Side-chain swaps in a minibinder for UDP-glucuronic acid dehydrogenase

The target is UDP-glucuronic acid dehydrogenase from Pseudomonadota.

Target sequence: MNVTLLCSDRRHPVMPHLRAWAKLNGKALNVSLVDDIHDVVGGEILFLISCSQKIEKADRDKFKKVLVIHASDLPTGRGWSPHVWSIVGGADHLVVTLLEAEDTIDSGDIWHKLTIDIPSHFLSDEINEALFSAEIELIDFAVANFETIRPEAQDSTQKVTYHRKRTPDDSEISIDMPLGEQFDLIRVCDPERFPAHFRFRGHTYKITLEKLYE

Starting binder: MNLPTDLDQLRAIMESLVAQEQYALFFLVHDKAKAALPPDQASKLKDIYYEIMDKNPTKIFDWQRKQGPDYQ

Predicted starting complex, target first:
């Protein structure tokens, strides 16, 4: 089985997990890990993992299946950064969906869903580790069930909802609002990649959280 | 930004912005108006937003993809 993992940002925090998966499975599978759709050659499965590139039908047609991992209970939460929007909205769990890629964003048939707990004290690194563990589990599921899977259409009785793309302004903290009311926003922001920040006394400061005790 | 609180006026504004392909303003108007409304009205505004998105989500999402790298 030829499996390709595409993550368009080679510095993404998921990359160590994808490299580890590729190493563990490289004896049984032919695994390629790429950061650009133009480097794929084809095969059985293409996994799109945190991929910002638009994957056109011509590229999808090089594979028997093209699969996306999306951290929402589809059809709810189509669009960008579903886990961030969910956590900022107060969620204490995430549904992580494995689905087929289509021309319409996040609309493809569903292979599997996992539910993961996101405790209210988790910071961005802990949230990411929980999410990435679920993503690896879904990759394993796809490989194990590739020949027998019967994908299901998204539930047409459920409301379709959408998340817009986030910008740096979405991570701005109000100095005048209680810290506890903004905690979900602060804790989900990666302090290196998209820091929570505020303006005070003519300067912009970033917030980095560290738990003193676990 | 001064926005109306009437949902029919907000729908007309949001639909006009999408028709003019002013997607940045469409998202901004939705966010600002939602924050200014009571919860029951904000929920109805979200339904209007989803209806507009459903008419052509591919075009709007293609535009969003071109706005630079993913921030989060």
């Amino acid at each position: 089985m030829n499996v390709t993992l595409l993550c368009s940002d080679r510095r993404h925090p998921v990359m160590p997990h994808l490299r580890a998966w590729a190493k563990l499975n490289g004896k049984a599978l032919n695994v390629s890990l790429v950061d650009d759709i133009h480097d794929v050659v084809g095969g059985e499965i293409l996994f799109l993992i945190s991929c910002s590139q638009k994957i056109e039908k011509a590229d999808r047609d090089k594979f028997k299946k093209v699969l996306v991992i999306h951290a929402s209970d589809l059809p709810t939460g189509r669009g960008w950064s579903p886990h961030v929007w969910s956590i900022v909205g107060g969620a204490d769990h995430l549904v992580v969906t494995l689905l087929e890629a289509e021309d319409t964003i996040d609309s493809g048939d569903i292979w599997h869903k996992l539910t993961i707990d996101i405790p209210s004290h988790f910071l961005s690194d802990e949230i990411n580790e929980a999410l990435f563990s679920a993503e690896i589990e879904l990759i394993d599921f796809a490989v194990a069930n590739f020949e027998t899977i019967r994908p299901e259409a998204q539930d047409s009785t459920q409301k379709v909802t959408y998340h817009r793309k986030r910008t740096p302004d979405d991570s701005e903290i109000s100095i005048d609002m209680p810290l506890g009311e903004q905690f979900d926003l602060i804790r989900v922001c990666d302090p290196e990649r998209f820091p929570a920040h505020f303006r005070f006394r003519g300067h912009t400061y970033k917030i980095t959280l560290e738990k003193l005790y676990e | 930004m001064n926005l109306p609180t009437d949902l029919d006026q907000l729908r007309a504004i949001m639909e006009s912005l999408v028709a003019q392909e002013q997607y940045a303003l469409f998202f901004l108007v939705h966010d600002k108006a939602k924050a200014a409304l009571p919860p029951d009205q904000a929920s109805k505004l979200k339904d209007i937003y989803y209806e507009i998105m459903d008419k052509n989500p591919t075009k709007i999402f293609d535009w969003q993809r071109k706005q630079g790298p993913d921030y989060q």

All structures and outcomes here are computed predictions, and none has been checked in the laboratory.

What does D47I+Y50E+Y71V do to the starting binder? It is predicted to improve binding and becomes the running best. On the binder's third helix, I47 gives up a salt bridge to target K159, while E50 replaces a ring lying against target K159, T161 and Y162 with a hydrogen bond to the Y162 backbone. In the binder's tail, V71 reaches only target K165 and R166, where tyrosine spanned R166, T167, P168, S171 and F194. The new hydrogen bond may outweigh these losses, but this design cannot separate the swaps.

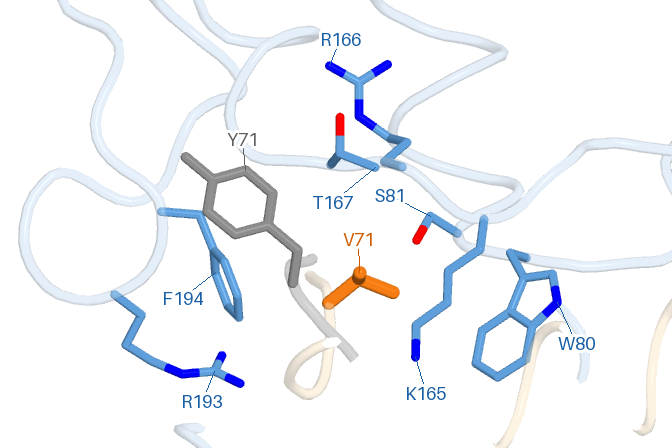
Y71V near target K165, R166 and F194, with the old side chain gray, the new one orange and target residues blue. These views use one predicted model apiece and draw its polar contacts as dashes; a bond that most other predictions lack is treated as absent in the text.

How does Y49Q+R65D, both in the third helix, compare? Predicted binding is greatly impaired, and no reliable complex emerges. Binder Y49 only grazes target Y162, H163 and R164, while R65 lies against target S52, K54 and W80. An acid might seem a better neighbor for K54, but aspartate lacks arginine's long stem, which may be needed to cover W80.

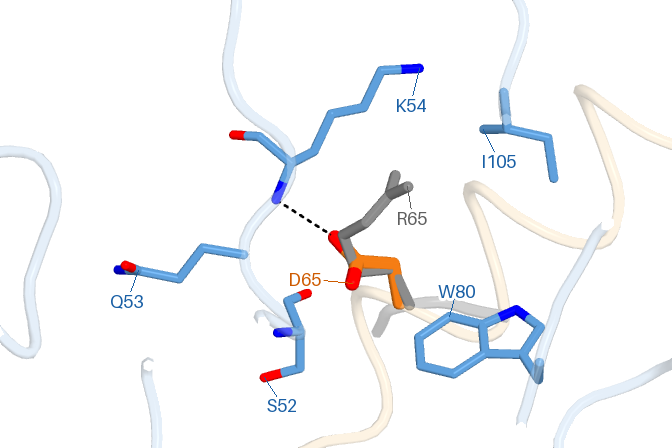
R65D beside target S52, K54 and W80.

What follows from E50S+D70A? The pair is predicted to impair binding severely, leaving the binder's placement uncertain. Serine may be too short to keep E50's hydrogen bond to the backbone of target Y162. In the tail, alanine removes a like-charge encounter with target D9, but also cannot make D70's hydrogen bond to target S52.

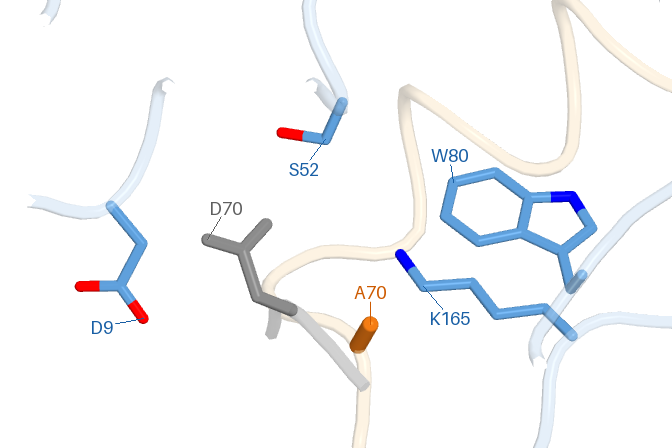
D70A among target D9, S52, W80 and K165.

And D54I+D70V? Modelled binding is heavily impaired, again without a dependable structure. Binder D54, in the third helix, rests against target Y162 and hydrogen-bonds to it, while D70 bonds to target S52. Neither hydrocarbon side chain can accept a hydrogen bond, which plausibly contributes.

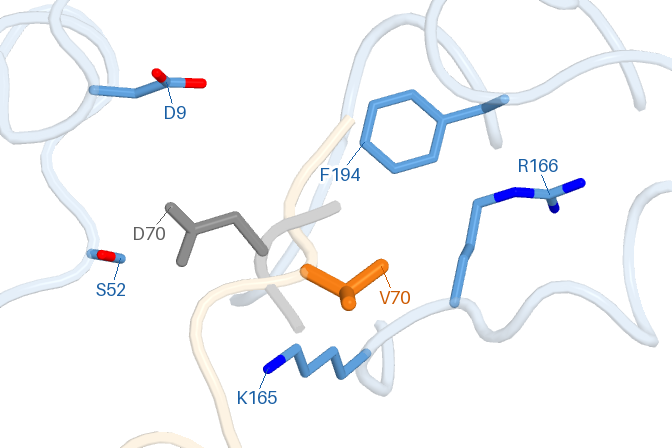
D70V near target D9, S52 and K165.

What is the effect of F61V+P69S? The prediction is that it greatly impairs binding, with no trustworthy fit. Binder F61 projects from the third helix against target G79, W80, I105 and Y162, a largely hydrophobic patch that valine is probably too small to span. Binder P69 bonds to target K165 through its backbone, which serine could also do, though it may loosen the tail.

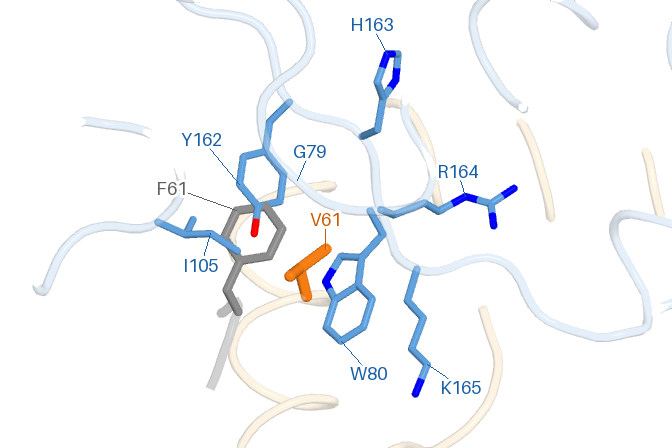
F61V facing target G79, W80, I105 and Y162.

What happens with I47D+V71Y, which restores two starting residues? This design is predicted to improve binding and takes over as the running best. Binder D47 regains its salt bridge to target K159. Binder Y71 again spreads across target R166, T167, P168 and F194, and hydrogen-bonds to S171. Binder Q64 and D70 also gain polar links to target K165. Only Y50E now differs from the start, so it earns the credit for the net predicted gain, while the other first-round swaps were together a cost.

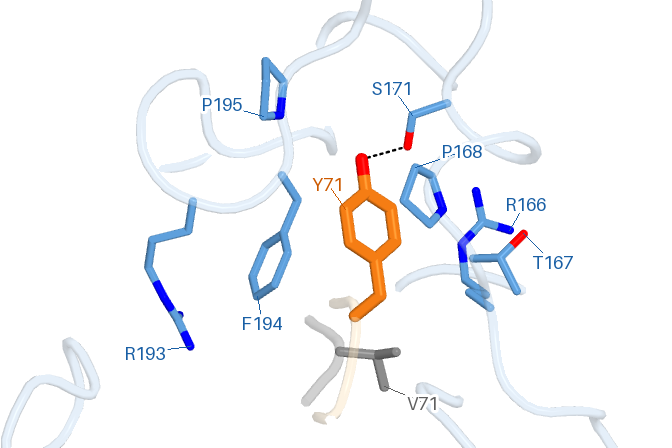
V71Y alongside target R166, P168, S171 and F194.

How does Q64D+R65Q+Q72R fare? It is expected to impair binding sharply, and its position on the target is unresolved. Binder Q64, late in the third helix, touches target W80 and R164 and bonds to the K165 backbone, a reach aspartate may lack. Binder R65 covers target K54 and W80. The terminal Q72 touches target V84 and F194 and bonds to R166, which could repel an arginine. Any of these changes could be responsible.

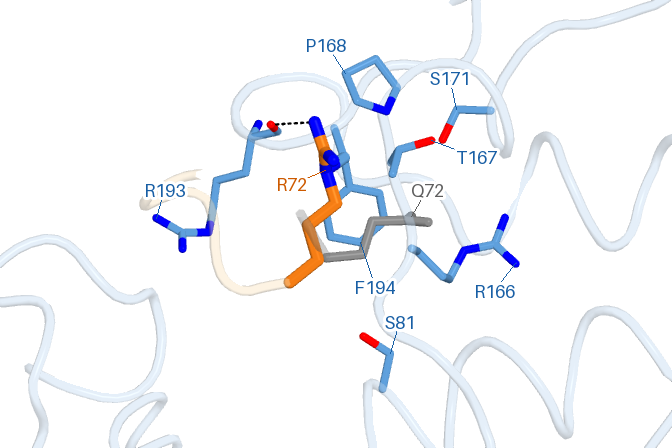
Q72R near target S81, R166 and F194.

What about E50Y+Q72F? Predicted binding is strongly impaired. Binder Y50 returns to lying along target K159, T161 and Y162 without the backbone hydrogen bond, undoing the earlier gain. Binder F72 touches target V84, C189, D190 and F194, but loses glutamine's bonds to S81 and R166. Binder Y49 and Q64 lose bonds to the target backbone too. Added ring contact seems a poor trade for these polar links.

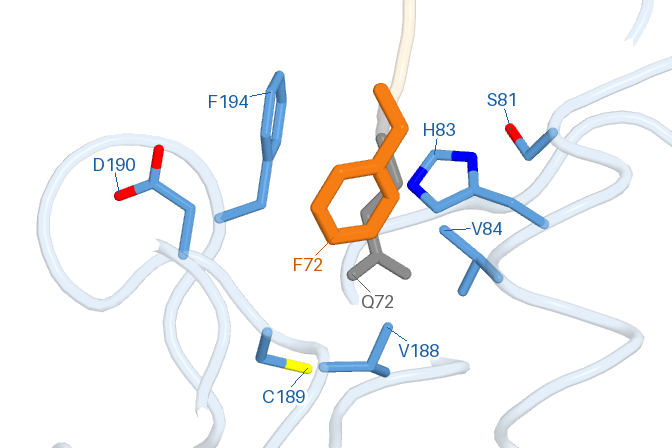
Q72F among target V84, C189, D190 and F194.

Where does E50D+P57L, both in the third helix, leave the binder? Binding is predicted to improve, making this the running best. The shorter D50 keeps the contact with target T161 and the bond to the Y162 backbone, although binder Y49 loses its own bond there. Binder L57 touches target I105 as well as Y162, where proline met only Y162. Extra hydrophobic contact or a more regular helix might help, but neither swap is tested alone.

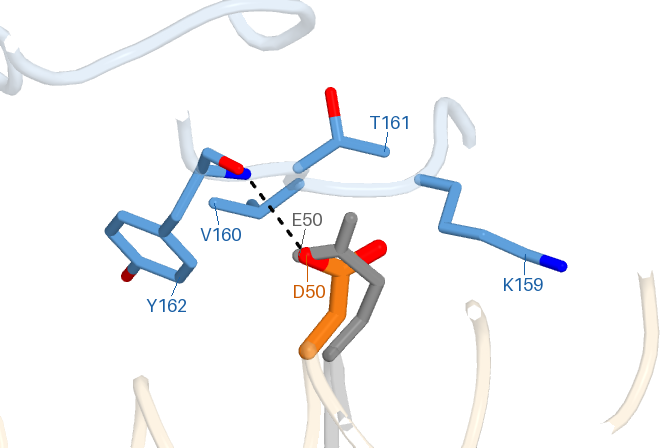
E50D beside target K159, T161 and Y162.

What comes of L57I+Y71S? Predicted binding is about unchanged, so the running best stays. Binder I57 keeps leucine's contacts with target I105 and Y162. Binder S71 gives up tyrosine's broad footprint and hydrogen bonds, merely brushing target R193 and F194. Binder Q67 gains a backbone bond to target K165 as D70 loses its salt bridge there, so the tail may compensate by rearranging.

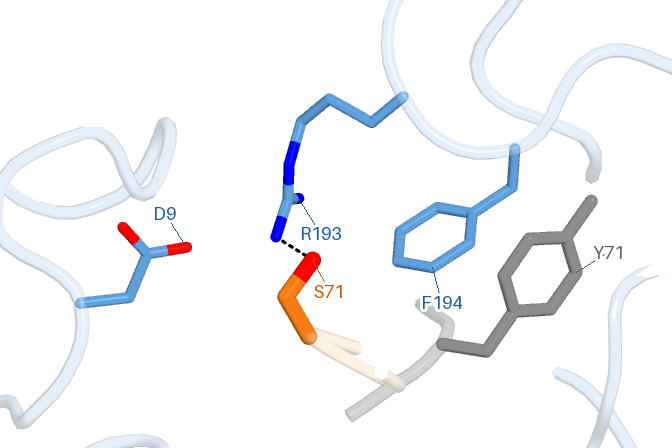
Y71S near target D9, R193 and F194, with the old binder laid onto the new pose.

How does the binder respond to Y49L+M53K+Y71D? These swaps are predicted to impair binding greatly, and no convincing complex forms. Binder Y49 has little target contact to lose, but M53, a helical turn along, lies against target Y162, where lysine introduces a charge. D71 puts another charge where a ring meets target P168 and F194. Since serine is tolerated at 71, losing that ring is unlikely to be the whole explanation.

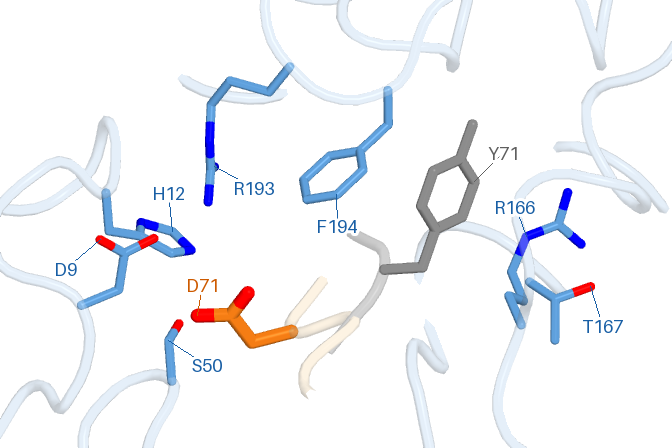
Y71D near target R166, T167 and F194, with the variant laid onto the earlier design's pose.

What does Y49H+L57N+F61Y bring? Modelled binding stays roughly level, and the swaps are not kept. Binder H49 remains at the edge of the interface. N57 replaces hydrophobic contact with hydrogen bonds to target Y162 and the I105 backbone. Y61 still covers target G79, W80 and I105, though no longer Y162, and binder D54 gains a salt bridge to target R78. Keeping an aromatic ring at 61 may preserve the fit.

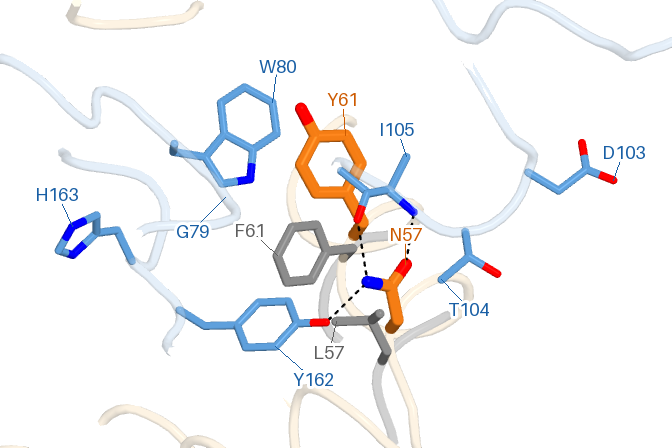
F61Y and L57N beside target W80, T104, I105 and Y162.

Next, what of D50Y+F61M+Q72F? A large impairment of binding is predicted. Binder Y50 forfeits the bond to the backbone of target Y162, and M61 keeps target W80 and I105 but loses G79 and Y162. F72 only skims the surface around target V84 and F194, without the bond that glutamine now makes to the V188 backbone. Binder Y71 also loses target R166 and S171, so the damage cannot be assigned to one swap.

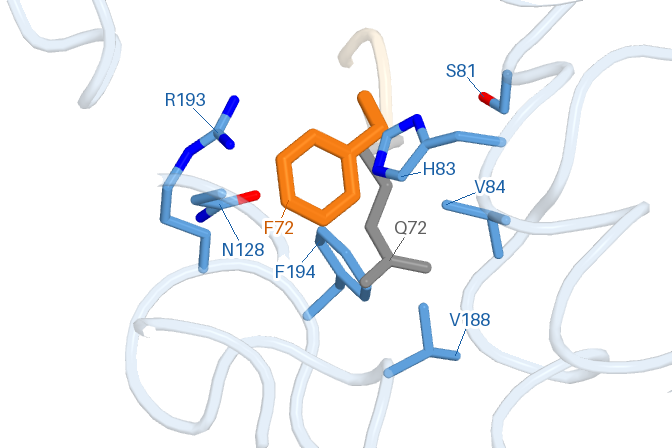
Q72F near target V84, V188 and F194.

How does L57A+D70R turn out? There is little predicted change in binding, and the running best stands. Binder A57 hardly reaches target I105 and Y162. R70 abandons aspartate's contact with target W80 and salt bridge to K165, just grazing S52. The contacts do not explain this tolerance, but it suggests that neither leucine's bulk nor that salt bridge is essential.

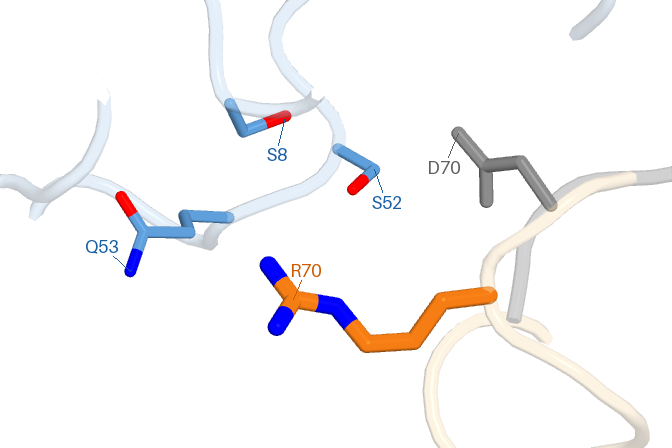
D70R near target S8, S52 and Q53, with the old binder laid onto the new pose.

What is the result of D31A+F61L? Binding is predicted to be markedly impaired. On the binder's second helix, D31 forms a salt bridge with target R164, whereas alanine makes no lasting contact. L61, like methionine, touches target W80 and I105 but misses G79 and Y162. Both the lost charge pair and the lost ring are plausible causes.

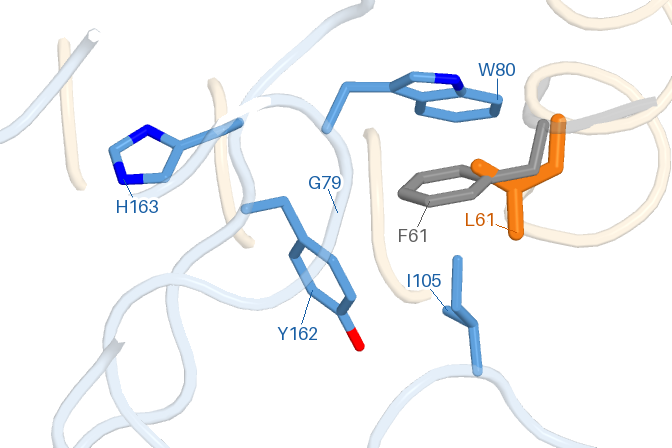
F61L facing target G79, W80, I105 and Y162.

And what does Y71L+Q72I do at the tip of the tail? Expected binding is much the same, so neither swap carries forward. Binder L71 keeps target T167 and F194 and bonds through its backbone to R193. I72 leaves target V84 and V188 for contact with S81 and a backbone bond to H12. Backbone bonds need no particular side chain, which may let the tail settle in different ways.

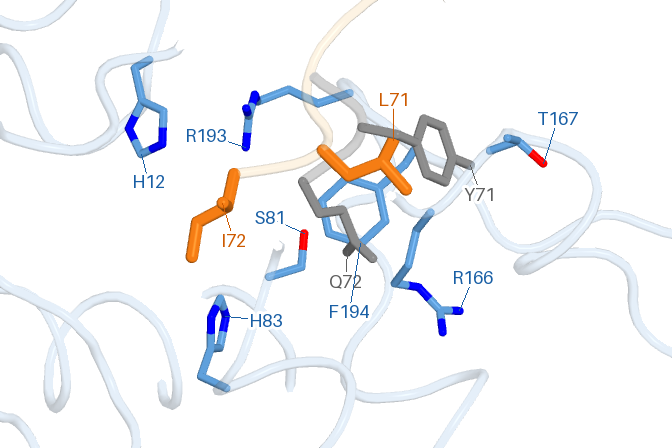
Y71L and Q72I among target H12, S81, T167, R193 and F194.

The best design overall is the one reached with E50D+P57L. It differs from the start by Y50D+P57L and is predicted to bind far better, with a confidently modelled interface.

Final binder: MNLPTDLDQLRAIMESLVAQEQYALFFLVHDKAKAALPPDQASKLKDIYDEIMDKNLTKIFDWQRKQGPDYQ

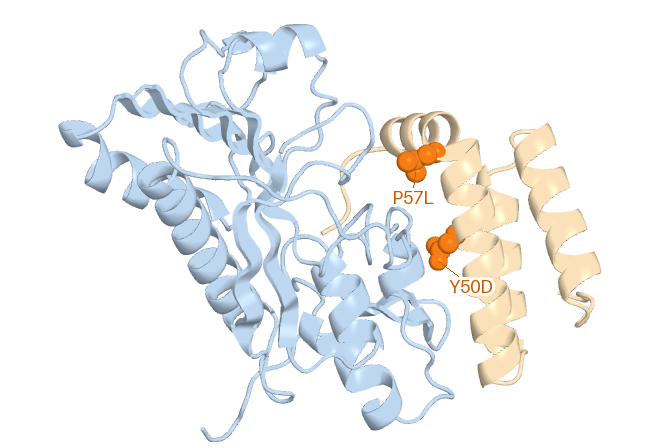
The whole final complex, with the target pale blue, the binder pale orange and the side chains that differ from the start as orange spheres.

Against this target, the predictions favor a helix laid along target K159 to K165. The clearest preference is at binder position 50, where an acid bonding to the backbone of target Y162 does better than tyrosine. They also favor an aromatic ring at binder position 61, over target G79, W80 and I105. Every design with valine, methionine or leucine there fares much worse, though each carries other swaps.

On similarly shared evidence, the predictions favor keeping binder D31 and D47 opposite target R164 and K159, M53 and D54 against target Y162, and the long side chains of Q64 and R65 near target K165 and K54. Binder position 57 accepts several residues in place of proline. The tail is more adaptable, with D70, Y71 and Q72 a favored but replaceable set. Phenylalanine or arginine at 72, aspartate at 71, and alanine or valine at 70 appear only in designs predicted to bind far worse, and are best avoided until tested alone.